Student: The binder covers a stretch of helices, strands and loops on a GNAT family N-acetyltransferase, where hydrophobic and charged side chains mix. It is a nanobody, and numbering is sequential along each chain, with no antibody scheme.

Target: MSEPMSSIKEVSLRRATVADAESIAKVRIESWLACYRGIIPDSYLDEMKLEDSVLHWRTILEALAVAGERICVFVAESEGQIIGFASGMLLPESKLGIEAELTALYLRPAWQRSGIGRRMLQKVAKVFQAQGVNNLLAWVISDNAAARNFYEDLGGALLREQDFNWDGLELKEAAYGWKDLSILMASVHALPTSLALH

Starting binder: ELQLVESGGGLVQAGGSLTVSCAASGSTITRHLMGWSRQAPGKERELVAEILGRGRTNYADTVKGRFTISRDNAKNTLYLQMNSLKPEDTAMYYCAALKYIRFSERFQLYWGQGTQVTVSG

Computed backbone of the complex, before any changes:
């Protein structure tokens, strides 16, 4: 195995609290800077401000008390550090025949090939399954090949690709969907590979 | 910009019924997660009922079986029918709408001004 994950580095997944806002903001900014160079203009990326992101995440996390289970936010934690997060919501109306959406999924780069992304996505999906929703949608900026591969490896199907204007930028976005979450819940994304040879 | 105006609150005897309404303007309620919350004097605001597409609903345990949330998309209006009212249901009832903006860190949360429900007896 060329990059074995240590079995002694445990990762726990838990619901986020307001106290996690700064750590979530840091993970998001780090992930965007690592992921979107060459896709999002440098001027936008270089102008992202931690204090603005922290305020937005505090607002989201405070709103969870009144949003019920329509919105969920999970953090991945290792040795007291937040290394990733995911969020999802029920949709106010169906889109593409789907009733729930993964709204964020980010991991620090050092953790990205460890199965944690799958585990967080499955946590989000379970929240909506408990409410009778057996489907999930995820939007991704189209040029983000890594995210598209991740969704495809987990059984997500490309449902739509379209132009969109985001904060004044002209981009393309792609919708990936699981019309039956049993596919996602049964997916094996980190198969032992022949490249991880003995 | 979405605006929410509640109405229909008032004084009612224990065991009675009341319907409160939330009229929305400036945007359609189908683009938002819609719900009712309430705040009793000296208490934190709590979720009471929520509604989604295809008629899916959730209720706080304290109101299950007594309250019914519904919406009329053509009238852009959200309703809460409250039956078998108890003194502990006394609160200001707020309509709430929540909207997510993709690839942003923004959930826009809108509240109405509230409508007072007082249950005596």
């Amino acid at each position: 195995m060329s990059e074995p994950m240590s079995s002694i580095k445990e990762v726990s997944l838990r619901r986020a609290t307001v106290a996690d806002a700064e750590s979530i903001a840091k993970v998001r900014i780090e992930s965007w800077l690592a992921c979107y160079r060459g896709i999002i203009p440098d001027s936008y990326l270089d102008e992202m401000k931690l204090e603005d992101s922290v305020l937005h995440w505090r607002t989201i996390l405070e709103a969870l008390a009144v949003a019920g289970e329509r919105i969920c936010v999970f953090v991945a934690e290792s040795e007291g550090q937040i290394i990733g997060f995911a969020s999802g919501m029920l949709l106010p109306e169906s889109k593409l025949g789907i009733e729930a959406e993964l709204t964020a999924l980010y991991l620090r780069p050092a953790w990205q090939r460890s199965g944690i992304g799958r585990r967080m996505l499955q946590k989000v999906a379970k929240v909506f399954q408990a409410q009778g929703v057996n489907n999930l949608l995820a939007w991704v900026i189209s040029d983000n090949a890594a995210a598209r591969n991740f969704y495809e490896d987990l059984g997500g199907a490309l449902l739509r690709e379209q132009d969109f204007n985001w904060d004044g930028l002209e981009l393309k976005e792609a919708a990936y969907g699981w019309k039956d979450l049993s596919i996602l819940m049964a997916s094996v994304h980190a198969l032992p590979t022949s490249l991880a040879l003995h | 910009e979405l605006q929410l105006v509640e109405s229909g609150g008032g004084l009612v005897q224990a065991g009675g019924s009341l319907t409160v309404s939330c009229a929305a303007s400036g945007s359609t309620i189908t683009r938002h997660l819609m719900g009712w919350s309430r705040q009793a004097p000296g208490k934190e605001r709590e979720l009471v009922a929520e509604i989604l597409g295809r008629g899916r609903t959730n209720y706080a345990d304290t109101v299950k079986g007594r309250f019914t949330i519904s919406r009329d998309n053509a009238k852009n209006t959200l309703y809460l029918q409250m039956n078998s009212l108890k003194p502990e249901d006394t609160a200001m009832y707020y309509c709430a709408a929540l909207k997510y903006i993709r690839f942003s860190e923004r959930f826009q949360l809108y509240w109405g001004q509230g409508t007072q429900v007082t249950v005596s007896g």

How are the variants judged?

Tutor: Every structure and every effect on binding here is computed by a prediction model, with nothing measured. Each variant is built on the running best and compared with it. Mutated residues always belong to the binder, and their contact partners to the target.

Student: In CDR3, Phe107 rests against the target's Ile60, Ile71 and Met89. What does F107L do?

Tutor: Predicted affinity increases, and this becomes the running best. Leu107 keeps both isoleucines, while binder Leu98 shifts from Ile71 to Ala67. A smaller hydrophobic side chain may fit this patch more easily.

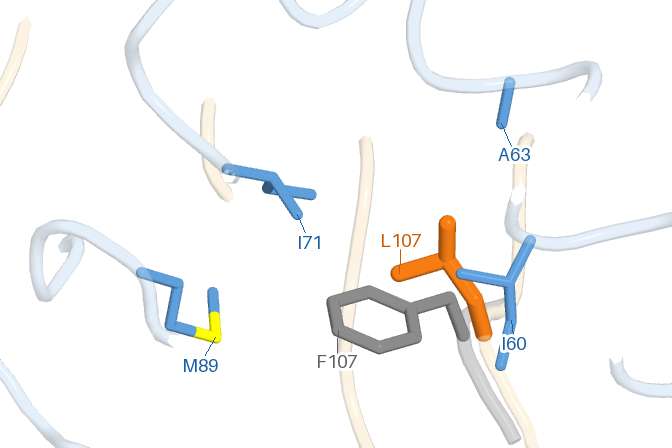
F107L beside Ile60, Ile71 and Met89, with the old side chain gray, the new one orange and target residues blue. Here and below, any dashes link polar atoms that lie close in one sampled model; the text follows the consensus of the predictions, so the two can differ.

Student: Leu52 in CDR2 touches Arg70 and Leu90, and Arg106 in CDR3 touches His56. What about L52G+R106L?

Tutor: It comes out far behind in the prediction. Gly52 only grazes the target, and Leu106 finds no lasting partner. Lost packing is a likely cause, though either mutation could be responsible.

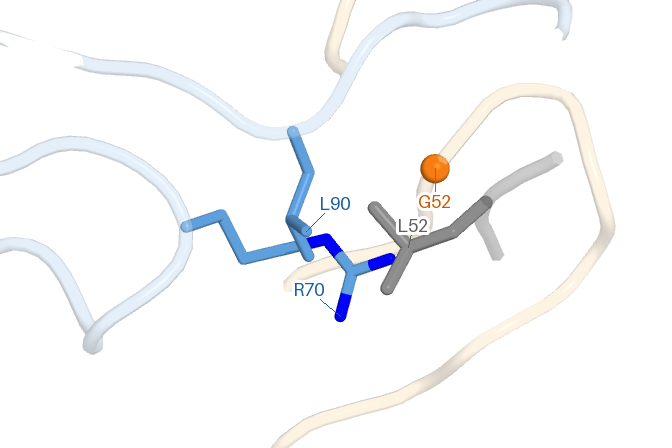
L52G near target Arg70 and Leu90.

Student: And Y100D, where CDR3's Tyr100 lies against Met89 and Thr103?

Tutor: Computed binding goes down sharply. Asp100 keeps Met89 but loses Thr103. A short, charged side chain probably covers these strand residues poorly.

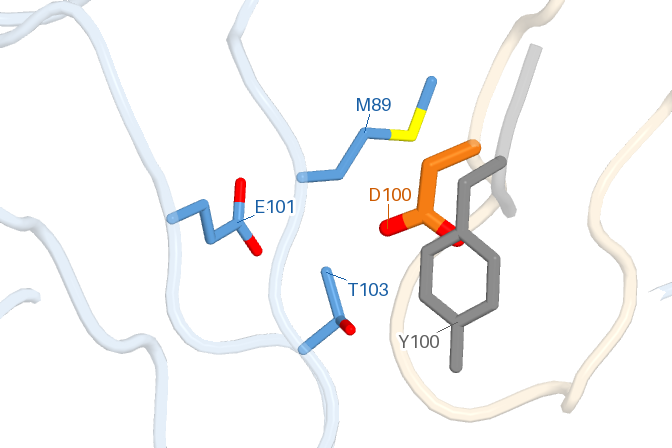
Y100D with target Met89, Glu101 and Thr103.

Student: Arg31 in CDR1 skims Pro92 and Glu93. Phe103 in CDR3 nestles among Trp139, Val140, Ile141, Phe164, Trp166 and Glu173. How does R31V+F103L fare?

Tutor: It is far inferior by the score. Val31 stays peripheral, while Leu103 gains Trp32 but loses Trp139, Val140 and Glu173. That altered packing may matter, but the two effects aren't separated.

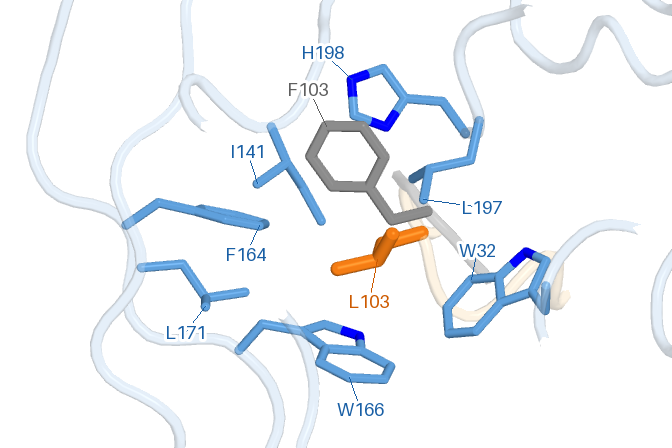
F103L among target Trp32, Ile141, Phe164 and Trp166.

Student: What if F103I alone replaces that ring, whose backbone also hydrogen-bonds to Arg28?

Tutor: The variant is predicted to bind more weakly. Ile103 retains only Phe164 and Trp166 and loses the Arg28 bond, apparently without enough in return.

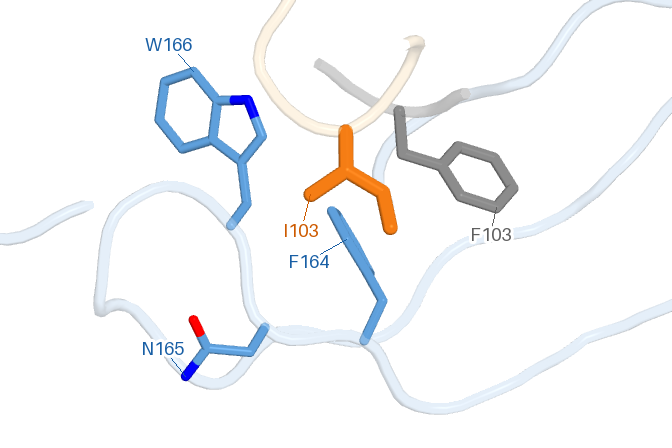
F103I by target Phe164 and Trp166, with the old binder laid onto the new pose.

Student: R54D+Y100Q changes CDR2's Arg54, salt-bridged to Glu99, and the tyrosine over Met89 and Thr103. What happens?

Tutor: Predicted affinity decreases. Asp54 has no stable contact, and Gln100 keeps Thr103 without Met89. Losing the charge pair and losing the ring could both contribute.

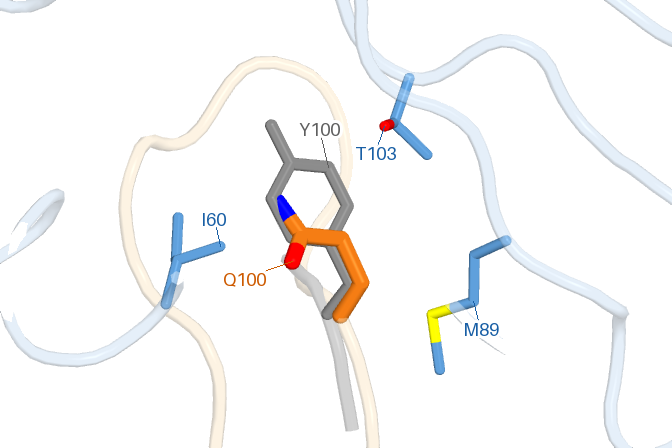
Y100Q near target Ile60, Met89 and Thr103.

Student: Arg102 in CDR3 leans on Trp139, pairs with Glu173 and makes a backbone hydrogen bond to Trp166. How about R102M?

Tutor: That comes out behind in the prediction. Met102 trades those interactions for contact with Thr103, which suggests that a positive charge beside Glu173 is useful.

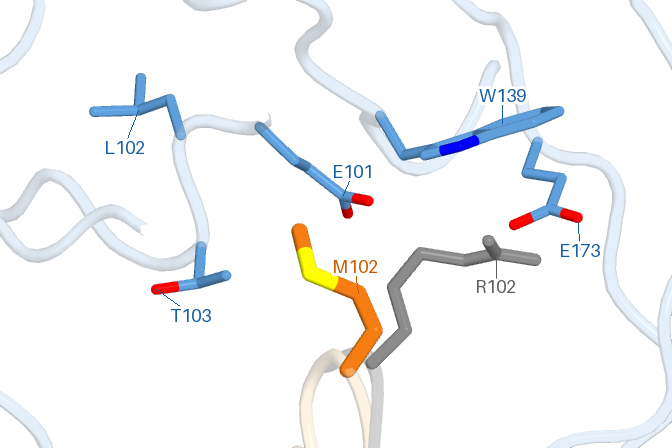
R102M with target Thr103, Trp139 and Glu173.

Student: Gly35 in CDR1 hardly reaches Arg70. Glu105 in CDR3 forms a salt bridge with Arg28 and hydrogen bonds with Ser53 and Trp57. What does G35E+E105K give?

Tutor: Computed binding goes down steeply. The model cannot place the binder reliably, so there are no contacts to read. Lysine might repel Arg28, or glutamate might crowd the glycine's space.

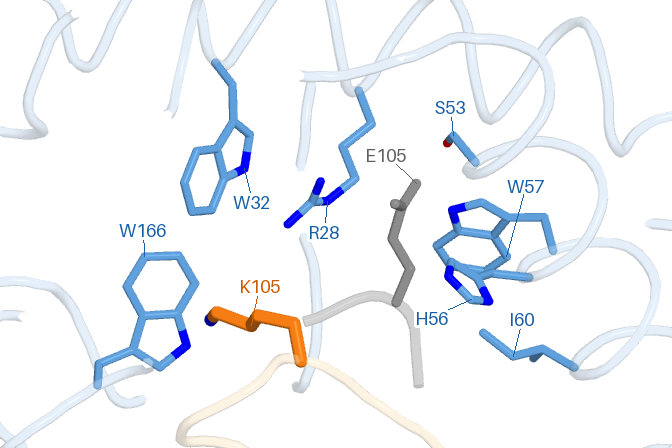
E105K near target Arg28, Ser53 and Trp57, with the variant laid onto the earlier design's pose.

Student: S104D+E105D shortens that same glutamate and replaces Ser104, which brushes Arg28. Does it matter?

Tutor: Predicted affinity is about unchanged, so the running best stays. Asp104 hydrogen-bonds to Trp166, and Asp105 keeps the Arg28 salt bridge but loses the bonds to Ser53 and Trp57. Gains and losses may cancel.

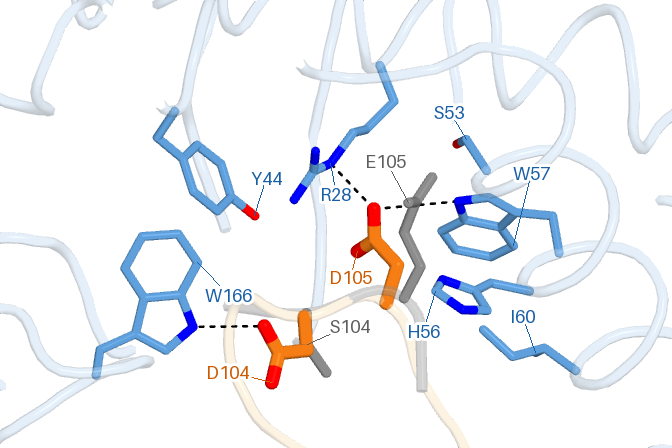
S104D+E105D beside target Arg28, Trp57 and Trp166.

Student: Thr30 in CDR1 sits at the fringe of Pro92 and Glu93. What about T30V?

Tutor: The two are level by the score. Val30 touches Glu93, and binder Arg31 gains a salt bridge to it, but contacts at this edge seem to add little.

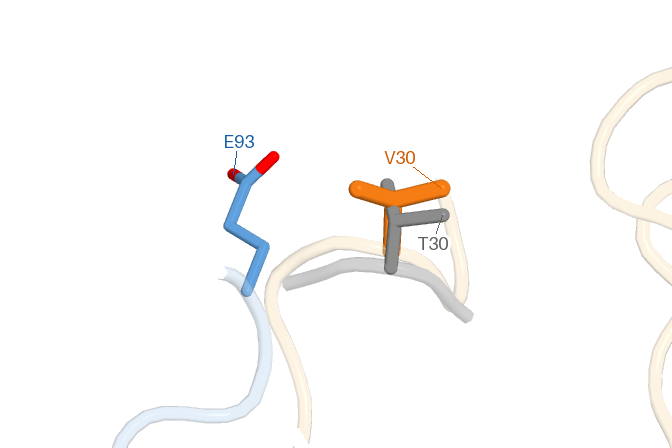
T30V next to target Glu93.

Student: And L107S, at the leucine against Ile60 and Ile71?

Tutor: It is predicted to bind more weakly. Ser107 makes only glancing contact with His56 and Ile60, and is probably too small and polar to cover the isoleucines.

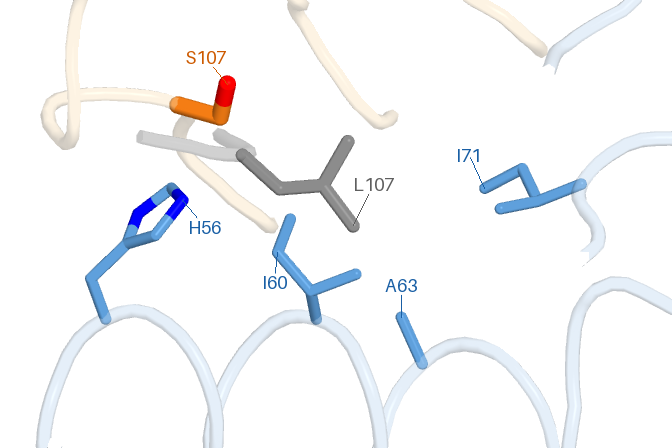
L107S with target His56, Ile60 and Ile71.

Student: How does T30H+F103L do, changing the fringe threonine and the ring beside Trp139 and Phe164?

Tutor: It is inferior by the score. His30 hydrogen-bonds to Glu93, while Leu103 keeps Phe164 and Trp166 but loses Trp139, among others. Both variants with Leu103 fall behind, which casts suspicion on it without isolating it.

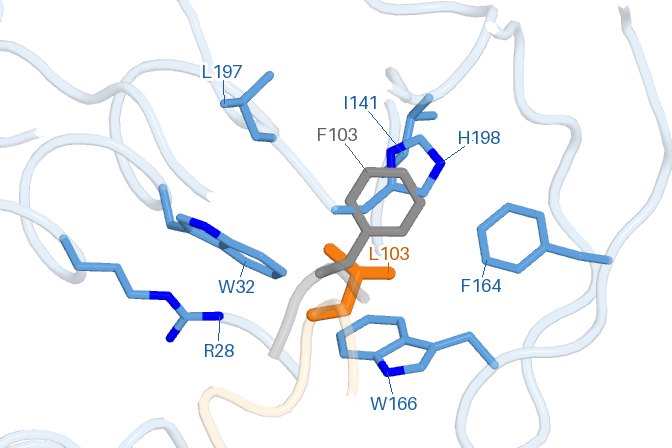
F103L among target Arg28, Trp32, Phe164 and Trp166.

Student: Gly53 in CDR2 lightly meets the loop from Leu91 to Glu93, and Tyr100 covers Met89 and Thr103. What comes of G53V+Y100F?

Tutor: Computed binding holds about steady, and neither mutation is kept. Val53 reaches Leu91 and Glu99. Phe100 preserves both of the tyrosine's partners, so the ring may be enough there.

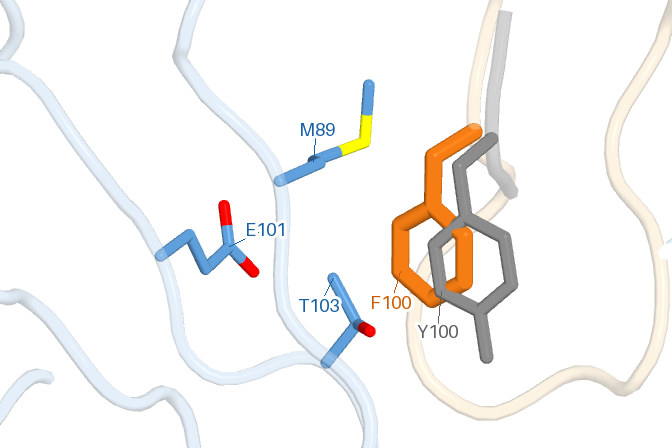
Y100F over target Met89, Glu101 and Thr103.

Student: E50A+E105D alters two salt-bridging residues, CDR2's Glu50 at Arg70 and Glu105 at Arg28. What is the result?

Tutor: It comes out ahead in the prediction and becomes the running best. Ala50 still touches Arg70 without the charge pair. Asp105 keeps its bridge and hydrogen-bonds to Ser53 and His56. Perhaps burying Glu50 costs more than its bridge repays, but neither mutation is tested alone.

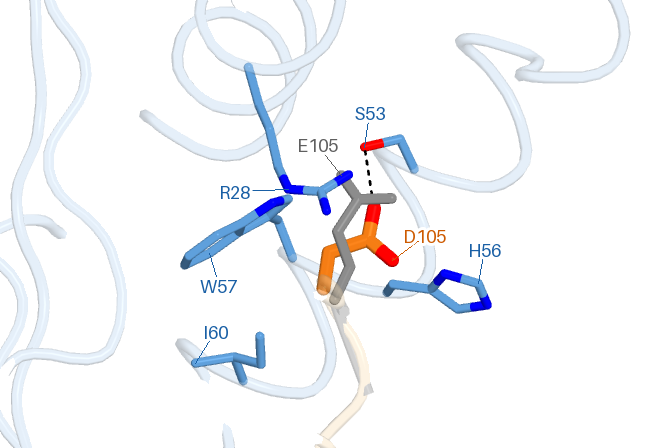
E105D beside target Arg28, Ser53, His56 and Trp57.

Student: Met34 in CDR1 makes a backbone hydrogen bond to Arg70, and Phe103 still sits among Trp139, Phe164 and Trp166. What about M34V+F103Q?

Tutor: The pair is predicted to bind more tightly and is carried forward. Val34 keeps the Arg70 bond. Gln103 gives up most of the ring's contacts but retains Phe164 and gains a backbone-to-backbone hydrogen bond with Asp167, while binder Arg102 also reaches Phe164. A resettled loop may compensate for the ring, though Val34 could share the credit.

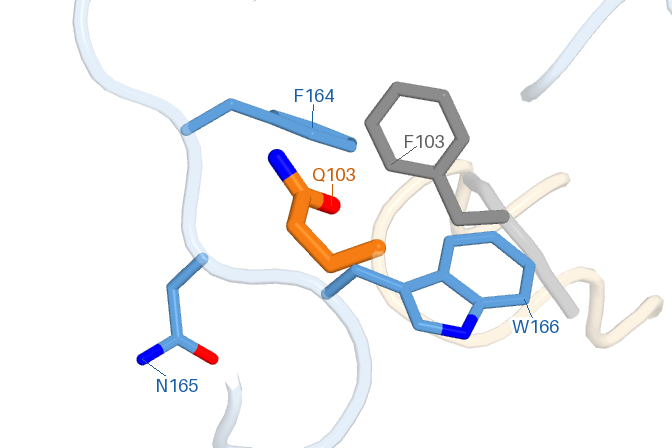
F103Q by target Phe164, Asn165 and Trp166, with the old binder laid onto the new pose.

Student: T30H+V34Y replaces the threonine skirting Glu93 and the valine bonded to Arg70. How does it compare?

Tutor: Predicted affinity decreases. His30 has no regular partner. Tyr34 reaches Val66, Ala67 and Arg70, but binder Leu33 loses Arg70, Ile71 and Met89, so the bulky ring may displace its neighbor.

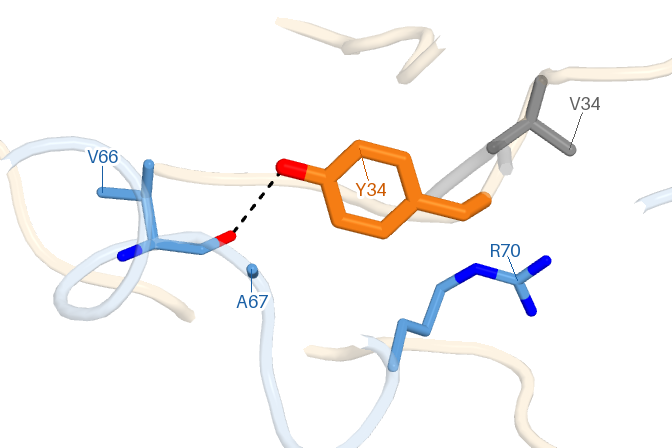
V34Y against target Val66, Ala67 and Arg70.

Student: What does Y100F do by itself, over Met89 and Thr103?

Tutor: It roughly ties in the prediction, and tyrosine stays. Phe100 holds both contacts, suggesting that the hydroxyl is dispensable.

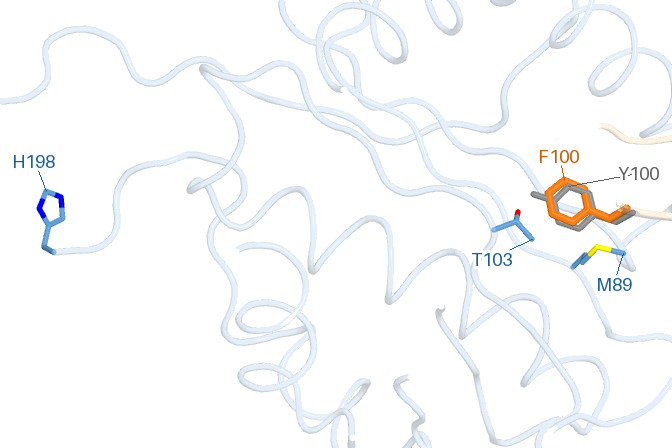
Y100F with target Met89, Thr103 and His198.

Student: Leu52 now touches Arg70, Leu90 and Gln131, while Asp105 pairs with Arg28 and meets His56 and Trp166. And L52T+D105G?

Tutor: Computed binding goes down a long way. Thr52 scarcely reaches Arg70, Gly105 keeps only a backbone bond to His56, and the binder shifts on the target. Removing hydrophobic contact and a salt bridge together probably unseats it.

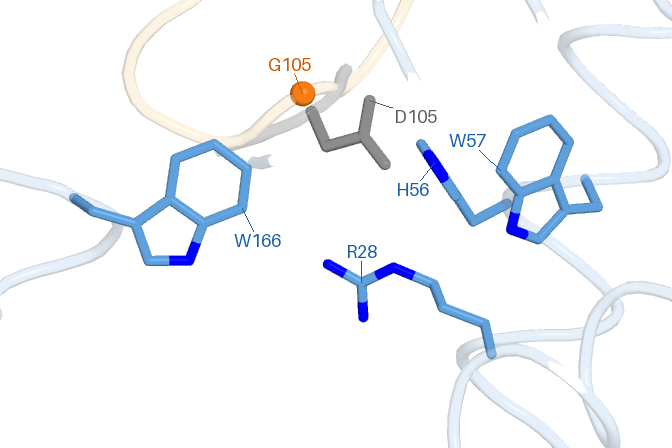
D105G near target Arg28, His56 and Trp166.

Student: Which design is best overall?

Tutor: The one carrying M34V+E50A+F103Q+E105D+F107L. It is far superior to the start by the score, and its interface is predicted with confidence.

Its sequence: ELQLVESGGGLVQAGGSLTVSCAASGSTITRHLVGWSRQAPGKERELVAAILGRGRTNYADTVKGRFTISRDNAKNTLYLQMNSLKPEDTAMYYCAALKYIRQSDRLQLYWGQGTQVTVSG

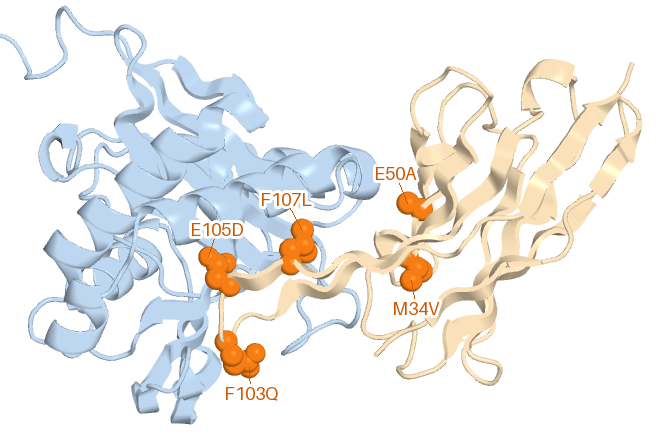
The final complex, with the target pale blue, the binder pale orange and side chains that differ from the start as orange spheres.

Student: So what does this target want from a binder?

Tutor: The predictions favor hydrophobic cover: binder Leu33 and Leu52 around target Arg70 and Leu90, leucine at 107 against Ile60 and Ile71, and an aromatic ring at 100 over Met89 and Thr103. Binder Leu98, Leu109 and Trp111 cover target Val66, though no variant tests them.

They also favor matched charges, with binder arginines at 54 and 56 facing Glu99, arginine at 102 facing Glu173, and an acid at 105 facing Arg28. Alanine suits binder position 50 alongside Asp105, and glutamine suits 103 alongside Val34.

They disfavor aspartate at 100, methionine at 102, isoleucine at 103 and serine at 107. Less certainly, because the evidence comes from paired mutations, they argue against shrinking Leu52, placing tyrosine at 34 or leucine at 103, and removing or reversing the negative charge at 105.